# Fitting a nanobody to a DUF433 protein

A surface that mixes greasy side chains with charged ones is awkward to bind, because a partner has to cover the first kind without stranding the second away from water. The target here, a DUF433 domain-containing protein from Cyanobacteriota, posed that problem along a helix where tryptophan, leucine, tyrosine and methionine lay among glutamates.

The target sequence: MTTAVDIGTLIVRTPGTCGGRPRIAETRITVENIAIDFNAGLTPEQIIDEKPHLTLAQIYGALAYYYANKDQIDADIAAENAEWERLEAEYMVGKVS

The starting nanobody: QVQLQESGGGLVQPGGSLRLSCAASGFTSGIFKDNWVRQAPGEGREWVSSIRNYLGSTYYADSVKGRFTIARDNVKNTLYLLMDSLKSDDTAVYYCARLVLIIDDDLTIEDSWGQGTQVTVSS

Modelled complex:
């Protein structure tokens, strides 16, 4: 019997949860959330400071998944950011006269 | 839910400078932008400036370009607005706001706002 964690179970995809995006198991924190923080210059330890219910194993698992699927996740982030700019412009117009 | 607290407002003469701060407390995950929005007496709110948590890109309204600088200290979780060459038109209550992208089957924006800090530019 082994007590070692199967790192393949750290990241899951579930239809209907986070749009089916890869996420840390048992959370709504997506791999791309972690990638965004990491690419912004935060270390895994700093990411934990802002997400205190997570472990370093989960953060590094998300980063490993990110780098294994980097082209697609970077494309998803870029597309979401472009859509965000459209939504934000409409949102801010609604908030200002 | 993040909570935002502005400070640094006050009375200043035209041509003067102020630095606004917005301290954020609480947990924010994922993609967000921090914003300064202002509201002059009897007017609607006007977007002033934004900074992304991704890549740190900054954006400014035409009315403030070259005079205002937005910055963020990620370690202190604090947003700044450095205002130079202030004009009477800049008189307003200045709010900080964090807009968070919620990623589900659809993409939506949720916001958190501070209470505002008064900036008055008076000759």

Every structure below was predicted, and every verdict on binding was computed from those models rather than measured. Residues are numbered sequentially along each chain, without an antibody scheme. Each candidate was made from the best design so far, called the reference, and compared with it.

1. With Asp104Glu applied to the binder's CDR3, predicted binding stayed flat. Both acids formed a salt bridge with target Arg28, and the glutamate added a backbone hydrogen bond to target Gly19, while binder Asp111 lost its bridge to target Lys95. Either length of acid appeared acceptable, and the reference kept Asp104.

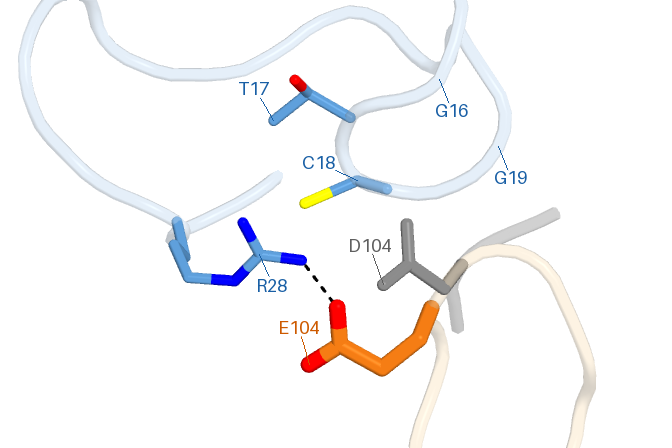
Asp104Glu near target Gly19 and Arg28, with the old side chain in gray, the new one in orange and target residues in blue. Each close-up shows one of several predicted models, with close polar atoms joined by dashes; the text follows the consensus of the predictions, so the two can differ.

2. Arg52Lys in CDR2 produced tighter predicted binding than the reference. Arginine had rested against target Glu85 and paired with its charge. Lysine kept that salt bridge, hydrogen-bonded to target Asn81 and lay against target Trp84, although binder Ile31 and Leu99 gave up some contacts. The slimmer cation may have fitted this stretch of helix more easily, and the candidate became the reference.

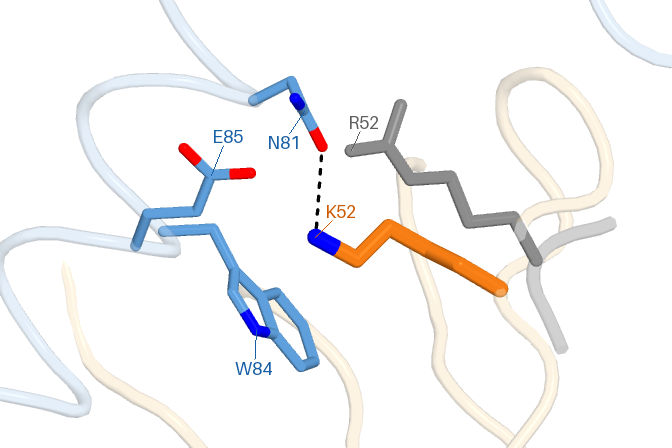
Arg52Lys beside target Asn81, Trp84 and Glu85.

3. When Ile31Phe in CDR1 was made together with Lys52Arg, modelled binding was comparable. Isoleucine had touched target Glu80 and Asn81, and the ring also reached target Ile36, Ile77 and Trp84. The restored arginine kept the bridge to target Glu85 but left Trp84. Since arginine had fared worse before, a gain from phenylalanine may have offset it, though Phe31 was not tested alone. Neither was kept.

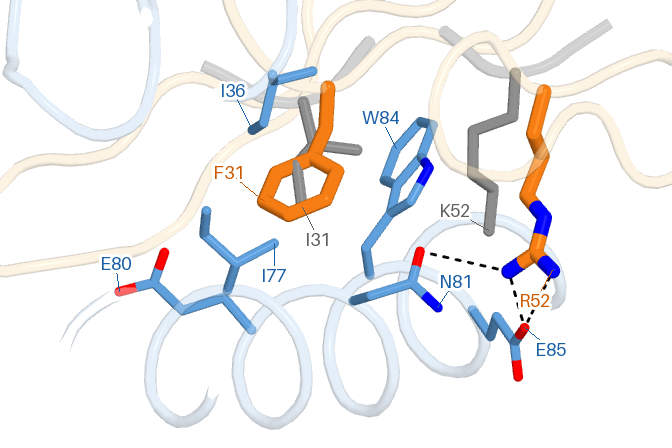
Ile31Phe and Lys52Arg among target Ile36, Ile77, Glu80, Asn81, Trp84 and Glu85.

4. When the binder took on Val100Ile in CDR3, its predicted engagement was preserved. Either side chain only grazed target Trp84, so the extra carbon apparently had little to cover. Val100 stayed.

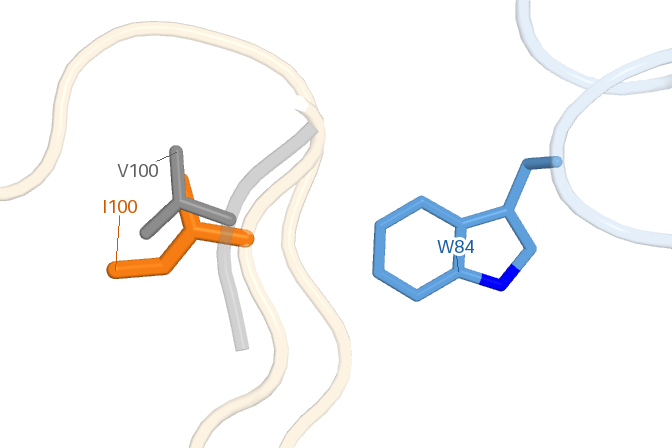
Val100Ile next to target Trp84.

5. Applying Ile31Val sent predicted binding down. Isoleucine had leaned on target Glu80 and Asn81, whereas valine merely brushed target Ile36, and binder Lys52 also came away from target Trp84. Valine was probably too short to fill this space, and it was dropped.

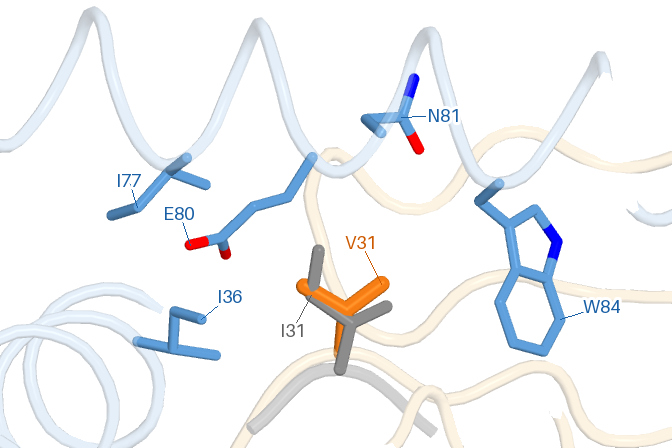
Ile31Val with target Ile36, Glu80, Asn81 and Trp84.

6. Compared with the reference, Lys33Ser in CDR1 gave tighter computed binding. Lysine had stretched across target Trp84 and Glu88, forming a salt bridge with the latter, while serine simply hydrogen-bonded to Glu88. Other binder residues gained contacts: Ile31 with target Trp84, Asn35 with target Met92 and framework Val37 with target Val96. A small residue may have let the surfaces settle together, outweighing the lost charge pair. This became the reference.

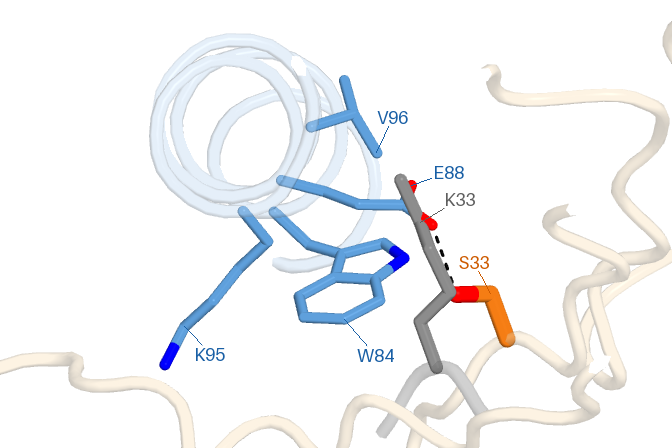
Lys33Ser with target Trp84, Glu88, Lys95 and Val96.

7. With Ser33Phe and Asn35Glu made in CDR1, binding was expected to be far poorer. Phenylalanine exchanged the hydrogen bond for contact with target Trp84, Glu88 and Met92, and residue 35 left Met92 for a salt bridge with target Lys95. Binder Leu99, Ile103 and Ile109 all lost contacts. The ring may have crowded the interface and shielded an acid from water, but the new charge could also have been responsible. Both were discarded.

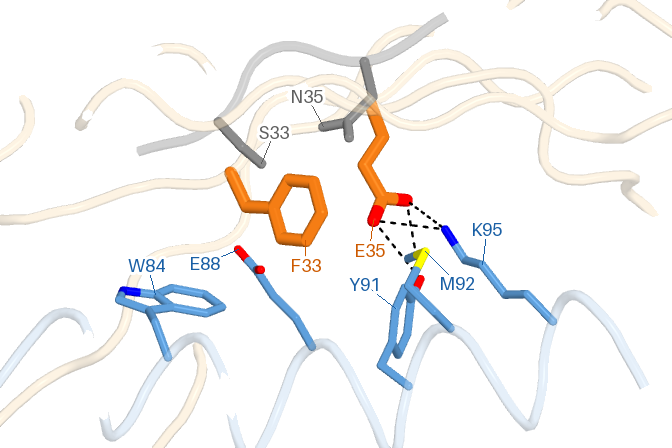
Ser33Phe and Asn35Glu facing target Trp84, Glu88, Tyr91, Met92 and Lys95.

8. A binder carrying Tyr59Phe in CDR2 was predicted to engage the target about as well. Tyrosine had only skimmed target Glu85, and phenylalanine made no lasting contact, so the hydroxyl seemed to matter little in this setting. The reference kept Tyr59.

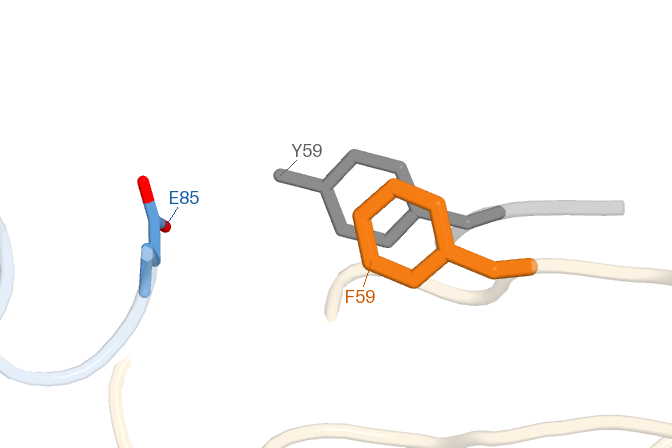
Tyr59Phe near target Glu85.

9. Gly26Ile in CDR1 and Ile109Leu in CDR3, applied together, left predicted binding level. Position 26 had no stable contact before or after, and leucine covered the same target residues as isoleucine: Trp84, Leu87, Glu88 and Tyr91. Nearby, binder Trp113 shifted from target Lys95 to Tyr91. The patch appeared to accept either branched shape, and neither replacement was carried forward.

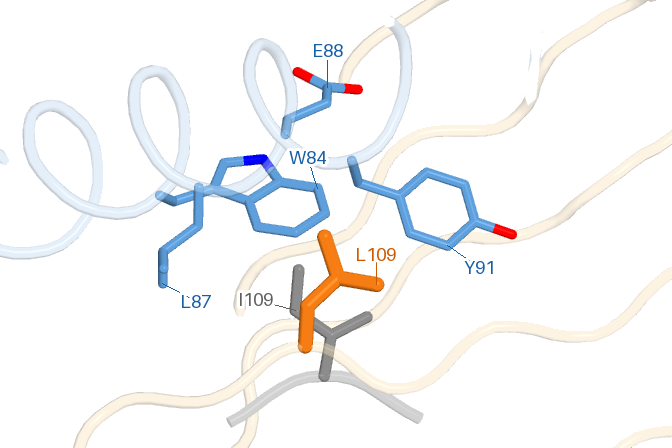
Ile109Leu against target Trp84, Leu87, Glu88 and Tyr91.

10. Ser33Lys, paired with Leu107Val in CDR3, produced looser modelled binding than the reference. Lysine recovered its salt bridge with target Glu88, but binder Lys52 lost its own bridge to that acid, and binder Asn35 and Arg45 parted from target Met92 and Val96, respectively. Valine kept leucine's contact with target Glu83 and added Leu87. The earlier result at position 33 made lysine the likelier cause, though valine's effect was not isolated. The reference stood.

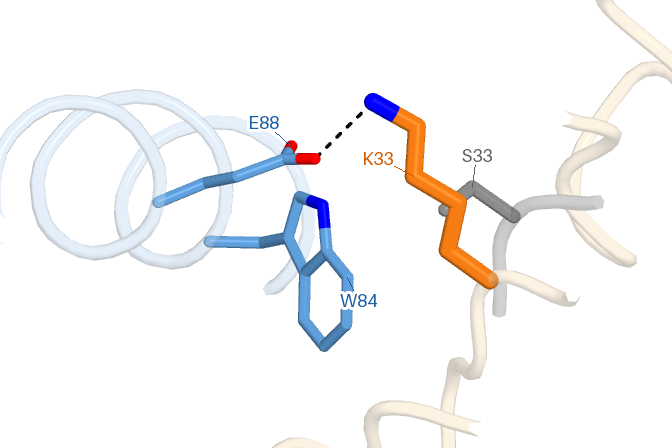
Ser33Lys beside target Trp84 and Glu88.

11. When Gly26Arg in CDR1 and Asn53Pro in CDR2 were made, predicted binding was poorer. Arginine found a salt bridge with target Glu50 where glycine had no partner, and proline met target Trp84 where asparagine had hardly reached target Ile36. However, binder Ile31 and Tyr54 both lost target Asn81, and binder Leu107 lost target Glu83. Proline may have constrained the loop unfavorably, but the two effects could not be separated. Neither was retained.

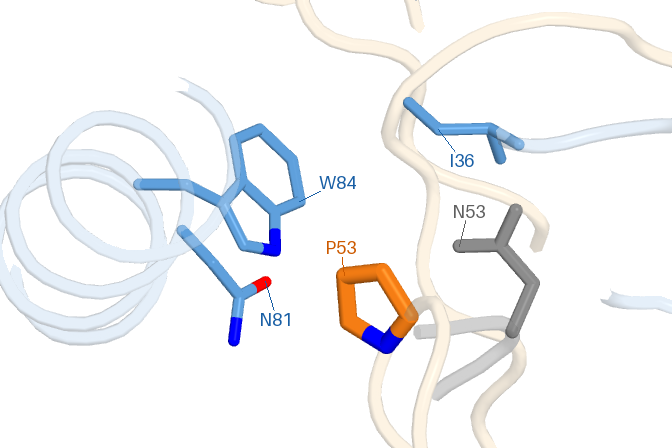
Asn53Pro with target Ile36, Asn81 and Trp84.

12. With Asp105Thr in CDR3, the binder's computed engagement held steady. Aspartate had made only glancing contact with target loop residues Gly16 and Gly19, and threonine made none that persisted. The charge seemed dispensable, and the reference was unchanged.

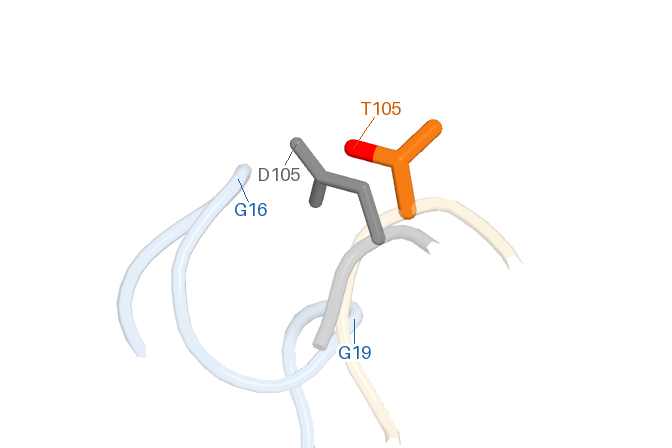
Asp105Thr near target Gly16 and Gly19.

13. Once Tyr54Trp was applied to CDR2, predicted binding fell steeply. Tyrosine had nestled against target Ile77, Ala78 and Asn81, and tryptophan retained all but Ala78, while binder Ser33 gained contact with target Trp84. Such modest changes did not explain so large a drop, although the wider ring may have fitted poorly against the helix. Tyr54 stayed.

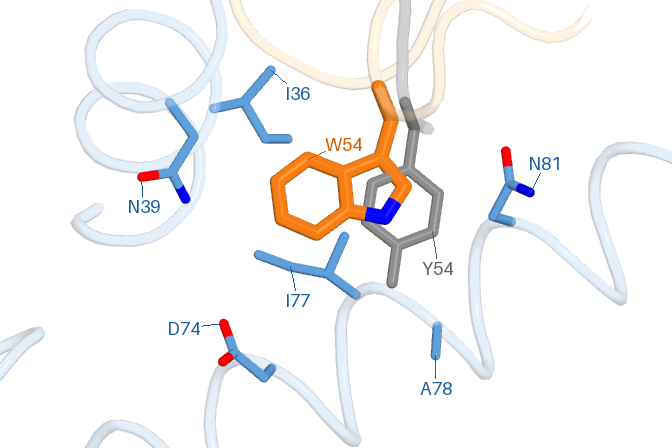
Tyr54Trp among target Ile36, Ile77, Ala78 and Asn81.

14. Ile31Leu in CDR1 with Leu101Phe in CDR3 yielded tighter predicted binding than the reference. Leu31 touched the same target residues as isoleucine had: Ile36, Glu80, Asn81 and Trp84. Phe101 extended its position's reach from target Trp84 to Leu87, and binder Tyr59 gained a hydrogen bond to target Glu85. Fuller coverage of the helix's greasy face was a plausible reason, but the credit belonged to the pair. Both entered the reference.

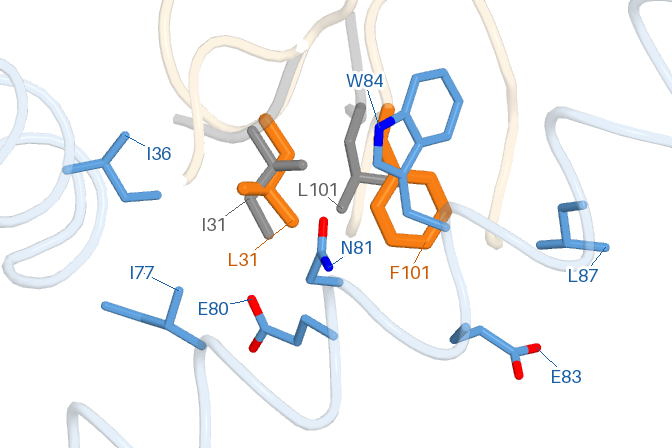
Ile31Leu and Leu101Phe around target Ile36, Glu80, Asn81, Trp84 and Leu87.

15. With Ile109Met made in CDR3, binding was expected to be poorer. Methionine kept isoleucine's contacts with target Trp84 and Tyr91 but traded the nonpolar Leu87 for Glu88, and binder Leu99 slipped off target Trp84. Since leucine had been tolerated here, a branched side chain may have suited the patch better than a flexible, unbranched one. Ile109 remained.

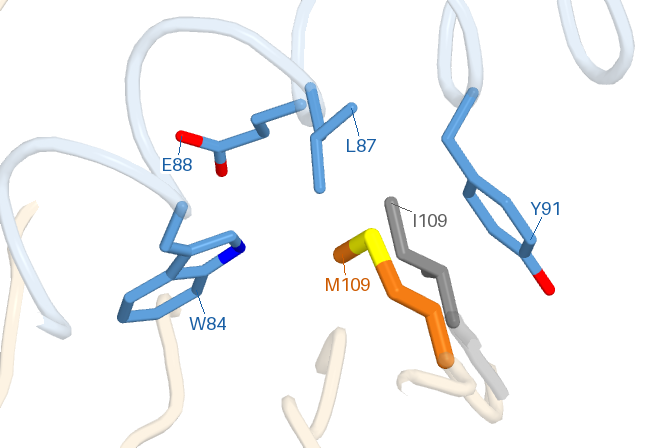
Ile109Met against target Trp84, Leu87, Glu88 and Tyr91.

16. When the binder took on Phe27His in CDR1 and Asp111Tyr in CDR3, its predicted engagement was impaired. Phenylalanine had lain along target Glu50 and Lys51, and histidine held only Glu50. Aspartate had offered a hydrogen bond to target Tyr91 and a salt bridge to target Lys95, whereas tyrosine scarcely met Lys95. Losing those polar links probably hurt, though either replacement could have contributed, and both were left out.

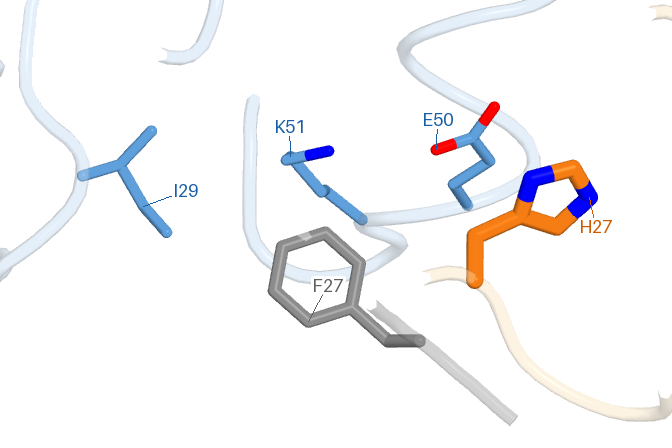
Phe27His beside target Ile29, Glu50 and Lys51.

The best design overall was candidate 14, carrying Ile31Leu, Lys33Ser, Arg52Lys and Leu101Phe. It was predicted to bind far better than the start, with moderate confidence in the modelled interface.

Its sequence: QVQLQESGGGLVQPGGSLRLSCAASGFTSGLFSDNWVRQAPGEGREWVSSIKNYLGSTYYADSVKGRFTIARDNVKNTLYLLMDSLKSDDTAVYYCARLVFIIDDDLTIEDSWGQGTQVTVSS

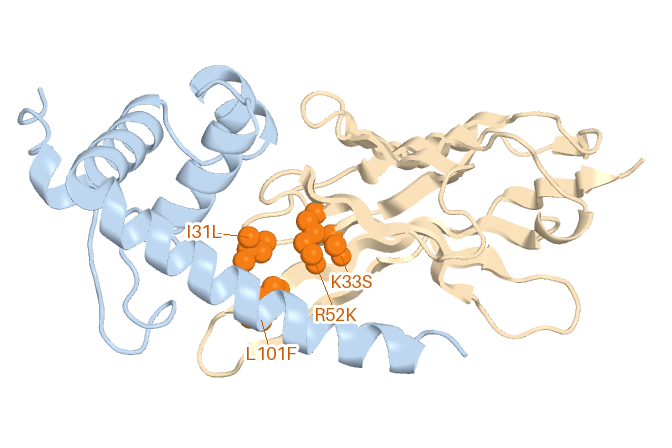
The whole final complex, with the target in pale blue, the binder in pale orange and the side chains that differ from the start as orange spheres.

Above all, the predictions favored a binder that covered target Trp84, Leu87, Tyr91 and Met92 with nonpolar side chains. Binder Leu99, Phe101 and Ile109 did that job, with leucine apparently acceptable at 109. Binder position 31, between target Ile36 and Trp84, did best with a hydrophobic residue larger than valine, and position 54 preferred tyrosine to tryptophan.

Around that core, the models favored a small polar serine at binder position 33 and lysine at 52, near target Glu85 and Glu88. The best design also kept acids at 104 and 111, opposite target Arg28 and Lys95, while binder positions 59, 100 and 105 were indifferent to the changes tried. The predictions argued against Val31, Trp54 and Met109 in the binder and, less cleanly because the replacements came in pairs, against Phe33 with Glu35, Arg26 with Pro53, and His27 with Tyr111. Bulk at position 33 looked worth avoiding even when it bought a salt bridge, since the fit of the surrounding surface seemed to count for more.